# Variants of a minibinder against a DUF4252 domain

The binder covered a largely hydrophobic face of β-strands and an adjoining helical stretch on its target, a DUF4252 domain-containing protein from Bacteroidales. Methionine, leucine and isoleucine supplied much of this surface, with polar and charged residues among them. All structures and effects on binding reported here came from computation, not experiment.

Target sequence: MSMVMTLCGITASATDLFPKLYDSPNIETIYVSKAMMMNSNKSRDILYRQLNIYDSKNLDDLYIYTARTPEGIELADKELDSFKNKNKNLEILMRTKTEKEESVIYGIPSDNSGLYSTLIIMNHGKNFSMIVLTGKISLNFGQGG

Starting binder, 63 residues: NSPLSPREFIRQLAHNIYVFLYYLAGQEKDGEARRRRQRRIASAVRVNGLDVPAALREGEALE

Predicted complex (target, then binder):
Amino acid sequence: MSMVMTLCGITASATDLFPKLYDSPNIETIYVSKAMMMNSNKSRDILYRQLNIYDSKNLDDLYIYTARTPEGIELADKELDSFKNKNKNLEILMRTKTEKEESVIYGIPSDNSGLYSTLIIMNHGKNFSMIVLTGKISLNFGQGG
Amino acid sequence: NSPLSPREFIRQLAHNIYVFLYYLAGQEKDGEARRRRQRRIASAVRVNGLDVPAALREGEALE
């Protein structure tokens, strides 16, 4: 069984875009339901600075997938590649790459201008991590510091 | 108010999401379960190459 941490204890209806990662014993998963995110006013202010999320109804689910083993990293690479192939409207919003590390923000546009139905923050170096947000998400590139 | 490089922006965004998770986990009333969840979040921060003490300290300061 995978090492899954669920914040809330009650699983609401969720959209799991990477079920093979969720189910893998080589992938550590953190899941936060929409209900749980709506109950944390103080923490929403942190996300507001980076993700123009003024109304918690616009954020649905949050998953974080972490791989620390070669087997897990290989699976994560394959599943992300499969996701890219299935979702041709996926955009690269920001990317950095060095010899040792790659980080990318991907977005799938929503029907609304400037909003994303899926936002993926991927970091790949010695280990792999991928933060997946769903909803109607605005990313505030002007927020520094 | 310096502009962030793309790498700094992505790392700051990830950091802020982990701080958010830290505060969500802190709402667990069972102290043992709360500490277990916060410890797992701290471990995930370290896997991503972030400075765990700084990330957790910023989360604590928001209380």

The binder's first helix made most of the contacts, reaching from target Met94 and Ile105 across to target Met36. Its second helix lay against target Met5, Thr66 and Arg68, and its third met target Lys42 and Ile46. Each variant was made from, and compared with, the best design so far.

1. The short version for L24Y: worse predicted binding. Binder Leu24, in the first helix, had rested against target Met36. Tyrosine kept that contact, hydrogen-bonded to the same residue's backbone and reached target Asn39 and Ser40. The added contacts did not explain the loss, though a rigid ring with a polar tip may have fitted less comfortably than leucine. Leu24 stayed.

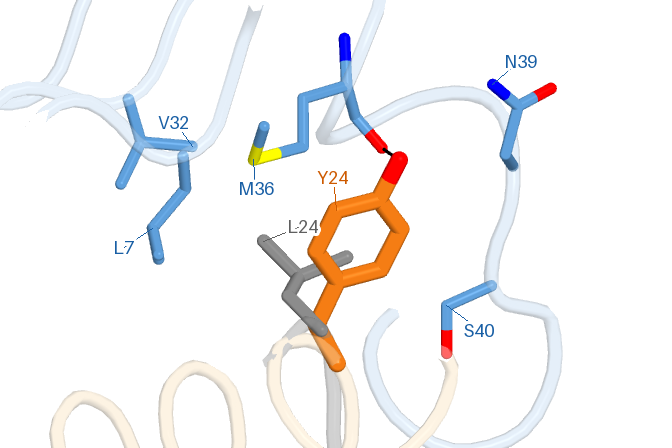
L24Y near target Met36, Asn39 and Ser40, with the old side chain in gray, the new one in orange and target residues in blue. Here and below, any dashes link polar atoms that lie close in one sampled model; the description keeps to bonds found in a majority of the models.

2. The model suggested that L62Y left affinity for the target where it was. In the third helix, binder Leu62 had touched target Ile46 and made a backbone hydrogen bond to target Lys42. Tyrosine held no lasting contact, while binder Leu13 picked up target Leu139. Either that gain compensated or the lost contacts were worth little. The edit was not kept.

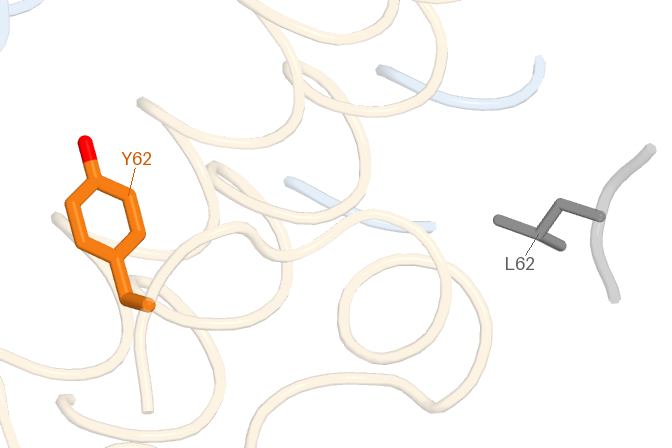
L62Y, with the old binder laid onto the new pose and no target residue near enough to draw.

3. For the complex, R37N was predicted to be an affinity-neutral change. Binder Arg37, in the second helix, had lain against target Met5 and Leu7, and the shorter asparagine did likewise. Binder Arg40 lost its hydrogen bond to the backbone of target Met3. A positive charge at position 37 seemed unnecessary beside these nonpolar side chains, but with nothing gained, Arg37 stayed.

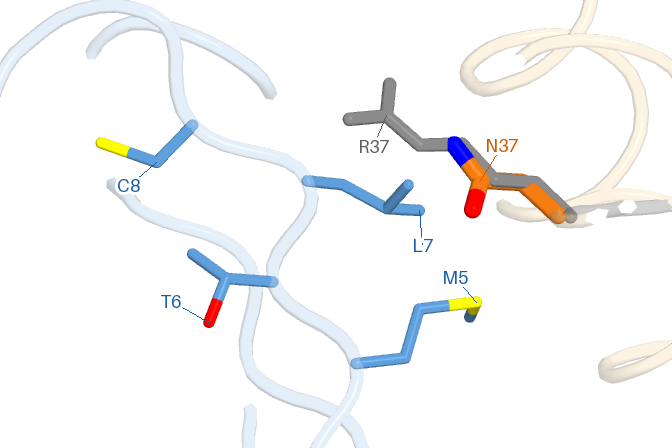
R37N beside target Met5, Thr6, Leu7 and Cys8.

4. In short, N48A was predicted to improve binding. Binder Asn48, in the second helix, had hydrogen-bonded to target Ser129. Alanine only grazed that serine and target Asn123, and binder Val47 lost contact with target Arg68. The gain therefore had no obvious source in the contacts. Alanine favors helices, and it may also have spared the cost of stripping water from an amide in a tight space. N48A was carried forward.

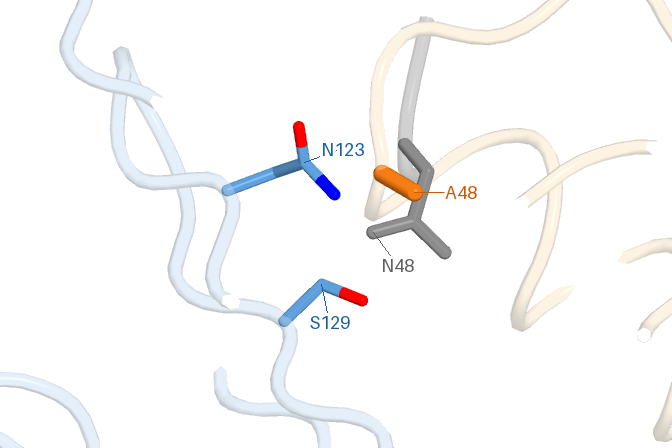
N48A beside target Asn123 and Ser129.

5. The model suggested that Y23F with S43D left affinity about unchanged. In the first helix, binder Tyr23 had touched target Lys42 and Ser43, whereas phenylalanine leaned on target Ile46. The binder's own Ser43, in the second helix, had hydrogen-bonded to target Arg68. Aspartate made this a salt bridge but also sat near the negative target Glu28, so attraction and repulsion may have cancelled. Neither edit was kept.

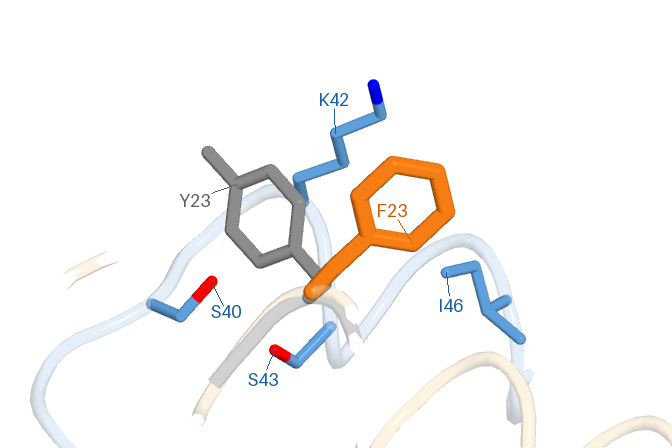
Y23F with target Ser40, Lys42, Ser43 and Ile46.

6. The variant combining R11H and A33L was computed to enhance affinity. Binder Arg11, in the first helix, had no stable partner on the target, but histidine hydrogen-bonded to target Ser103. Position 33, in the second helix, made no lasting target contact as either residue. Elsewhere, binder Asn16 gained a hydrogen bond to the backbone of target Gln50, and binder Ile17 reached target Leu51. These contacts may have helped, but neither edit was tested alone, so the credit could not be assigned. Both were carried forward.

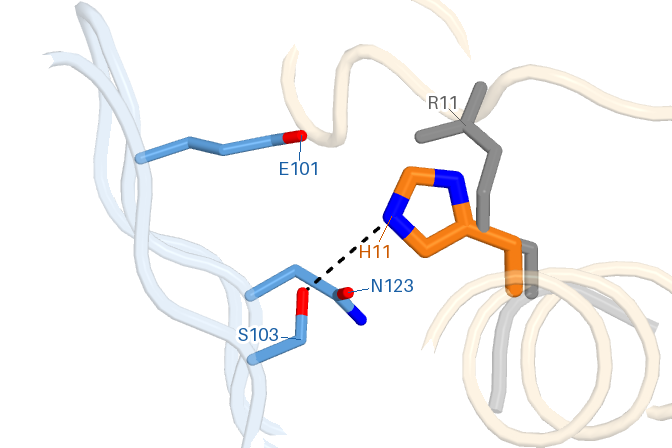
R11H near target Glu101, Ser103 and Asn123.

7. The short version for R7H with Y23L: binding was predicted to weaken. Binder Arg7, early in the first helix, had formed a salt bridge with target Glu101 and lain against target Thr96. The shorter, mostly neutral histidine kept only the threonine contact. Binder Tyr23 had spanned target Lys42, Ser43 and Ile46, while leucine reached only the serine. The lost charge pair, the reduced packing or both could have been responsible. Both edits were dropped.

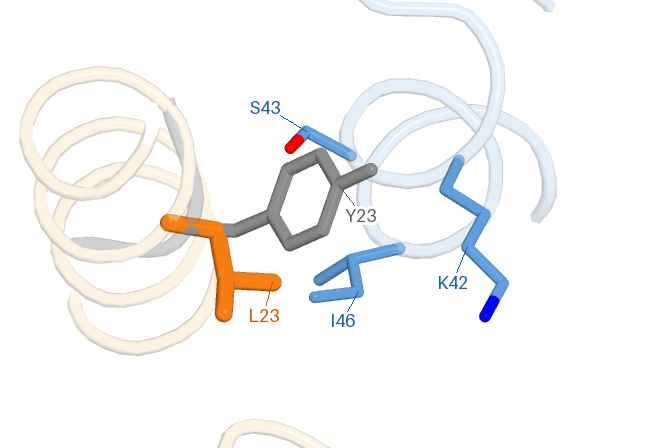
Y23L beside target Lys42, Ser43 and Ile46.

8. According to the model, P3N with F20L left affinity where it was. Binder Pro3, in the opening loop, had only brushed target Gly144, and asparagine made no persistent contact. In the first helix, leucine met the same target residues as binder Phe20 had: Met37, Ser43, Ile46 and Leu47. This mostly nonpolar patch apparently did not require an aromatic ring. Neither edit was adopted.

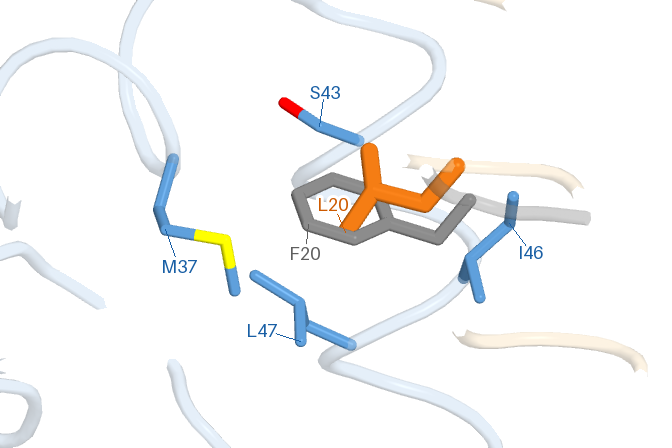
F20L among target Met37, Ser43, Ile46 and Leu47.

9. F20M was an affinity-neutral change in the modelled complex. Flexible, nonpolar methionine preserved the contacts of binder Phe20, again suggesting that several sizeable hydrophobic side chains could serve there. Other contacts shifted: binder Leu13 gained target Gln50 and binder Val47 regained target Arg68, while binder Asn16, Ile17 and Tyr23 lost links to the target's Gln50 backbone, Leu51 and Ile46, respectively. Phe20 stayed.

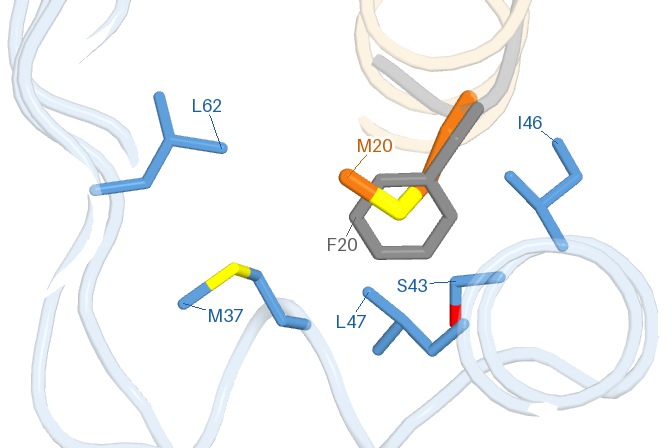
F20M with target Met37, Ser43, Ile46, Leu47 and Leu62.

10. In brief, P3Q made no appreciable difference to predicted binding. Glutamine gave up the glancing contact between binder Pro3 and target Gly144 and found no replacement. As with asparagine earlier, the result suggested that this loop position contributed little to the interface. The edit was set aside.

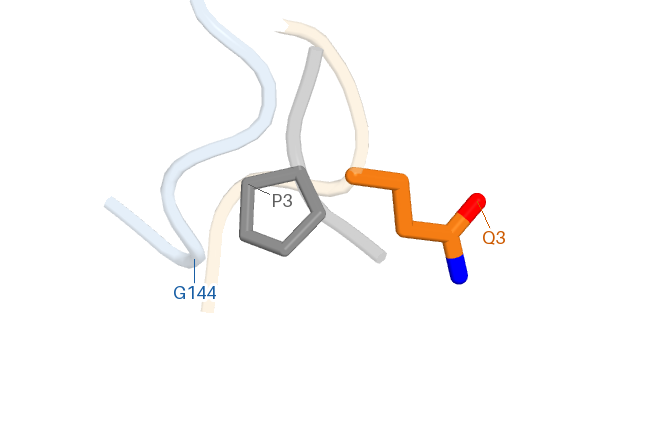
P3Q near target Gly144.

11. The model suggested that R37S left affinity much as before. In the best design so far, binder Arg37 lay against target Met5 and hydrogen-bonded to the backbone of target Thr6. The small serine scarcely reached target Met5 and Leu7. Binder Val47 gained a backbone hydrogen bond to target Asn127, while binder Asn16 and Ile17 lost packing against target Gln50 and Leu51, respectively. Position 37 thus appeared to need neither length nor charge. The edit was not kept.

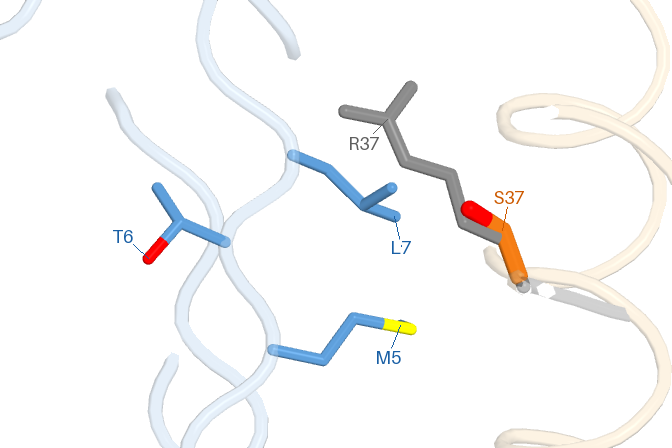
R37S beside target Met5, Thr6 and Leu7.

12. The variant with L13I and A48L was predicted to reduce affinity sharply. Binder Leu13, in the first helix, had nestled against target Leu51, Ile121 and Leu139. Isoleucine, which branches closer to the backbone, exchanged the last of these for target Gln50. At binder position 48, leucine pressed against target Asn123 and Ser129, polar residues that alanine had only grazed. Binder His11 and Tyr18 lost their respective hydrogen bonds to target Ser103 and Ser129, although binder Ser43 gained a backbone bond to target Arg68. Crowding at position 48 would fit the earlier preference for alanine over asparagine, but the altered shape at position 13 could have mattered as much. Both edits were dropped.

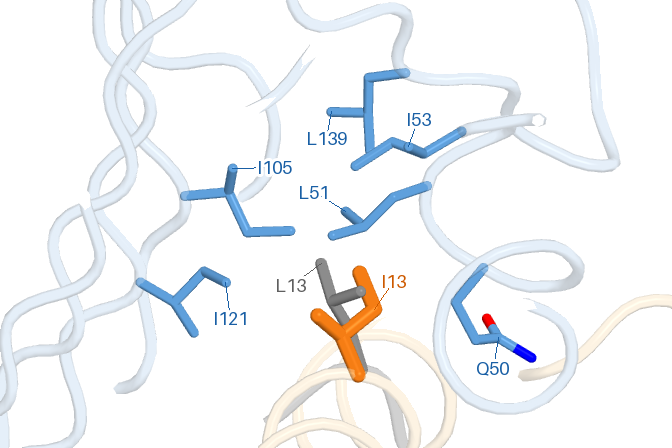
L13I among target Gln50, Leu51, Ile121 and Leu139.

13. The short version for N1S: no change in binding was expected. The binder's first residue only skimmed target Gly145, whether as asparagine or as serine. Exchanging small polar side chains where two chain ends met probably offered little to gain or lose. Asn1 stayed.

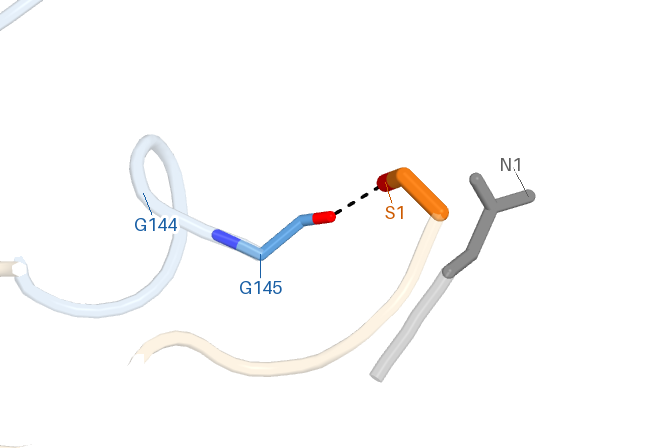
N1S near target Gly144 and Gly145.

14. The model suggested that E63Q left affinity higher than before. Binder Glu63, the last residue of the chain, had no settled contact, whereas glutamine hydrogen-bonded through its backbone to target Lys42. Binder Asn16 gained a backbone hydrogen bond to target Gln50, and binder Tyr23 bonded to target Ser43. Binder Leu21 moved from target Leu62 and Ile64 to target Ile30, and binder Tyr18 lost its bond to target Ser129. Because the new bond at position 63 did not use the side chain, removing the charge may have helped indirectly, by letting the binder settle differently. E63Q was carried forward.

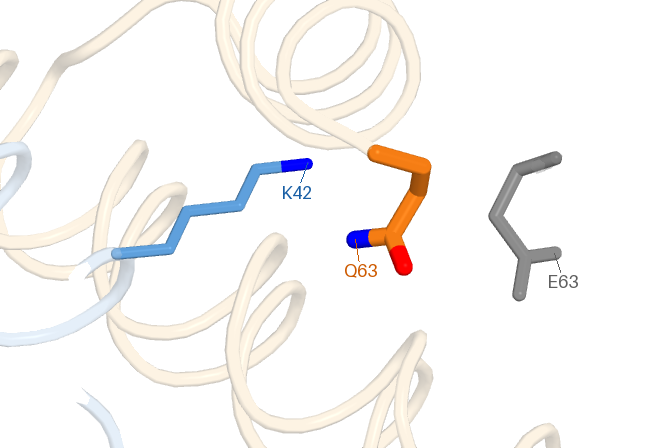
E63Q near target Lys42, with the old binder laid onto the new pose.

15. For the complex, Y18M was computed to be an affinity-reducing change. Binder Tyr18, in the first helix, had covered target Ile64 and Ile131, and methionine touched both as well. However, binder Asn16 lost its hydrogen bonds with target Gln50, and binder Ile17 parted from target Leu51. New packing of binder Leu21 against target Val32, Leu62 and Ile64 evidently did not compensate. The broad, rigid ring may have positioned the helix in a way that a flexible chain could not. Tyr18 stayed.

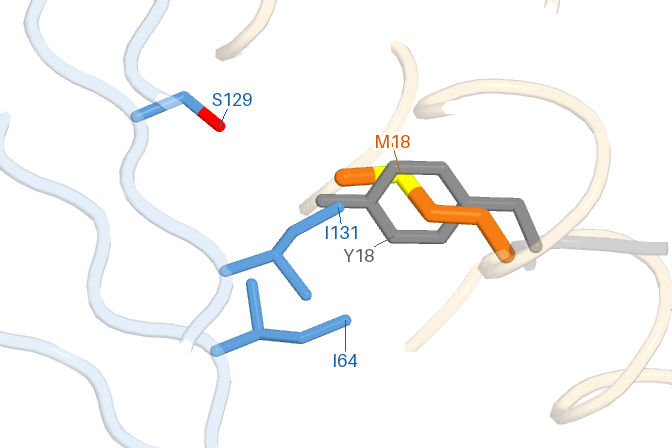
Y18M beside target Ile64, Ser129 and Ile131.

16. In short, F9Y left predicted binding about unchanged. Binder Phe9, in the first helix, had sat against target Met94, Ile105 and Phe141, and tyrosine kept those neighbors. The shared ring presumably did the packing, with the hydroxyl tolerated but forming no new bond to the target. The edit was not kept.

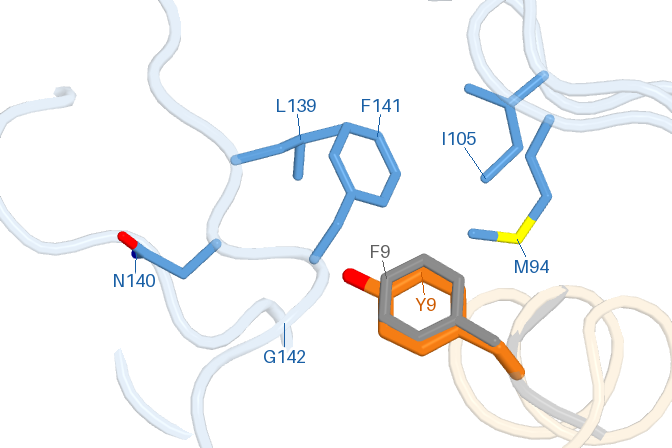
F9Y with target residues including Met94, Ile105 and Phe141.

The best design overall was variant 14, which carried R11H, A33L, N48A and E63Q. It was predicted to bind far better than the starting design, and its interface was modelled with confidence.

Final binder: NSPLSPREFIHQLAHNIYVFLYYLAGQEKDGELRRRRQRRIASAVRVAGLDVPAALREGEALQ

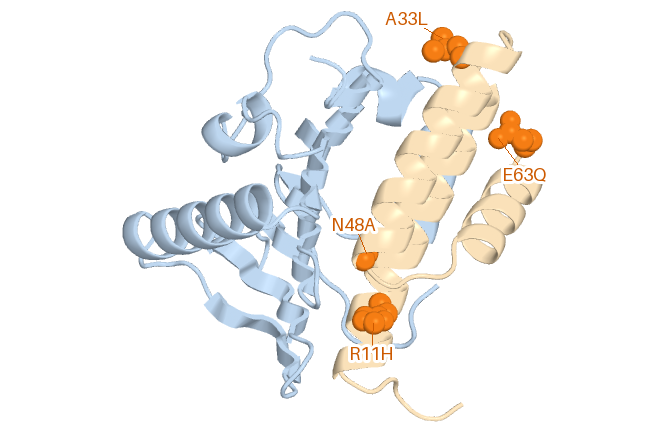
The final complex, with the target in pale blue, the binder in pale orange and side chains that differ from the start as orange spheres.

The predictions favored a binder whose first helix presented a broad hydrophobic face. Binder Pro6, Phe9 and Ile10 gathered around target Met94. Binder Leu13, Ile17 and Tyr18 together covered target Leu51, Ile64, Ile121 and Ile131, and binder Phe20 and Leu24 met the helical patch around target Met36 and Met37. Along this binder helix, tyrosine was preferred to methionine at position 18, and leucine to tyrosine at 24. Position 9 accepted either phenylalanine or tyrosine, and position 20 accepted aromatic or aliphatic bulk.

Around that face, the favored design had a small alanine at position 48 and a neutral glutamine at 63, along with His11 and Leu33, which were tested only as a pair. It also held polar links from binder Arg7 to target Glu101, binder Asn16 to target Gln50, and binder Tyr23 to target Ser43. Binder positions 1, 3, 37 and 62 tolerated the replacements tried. The predictions argued against shortening binder Arg7 and Tyr23 together, and most strongly against combining isoleucine at 13 with a bulky leucine at 48. They also gave no automatic reward for an extra hydrogen bond or salt bridge, suggesting that each side chain's fit to its surroundings mattered more.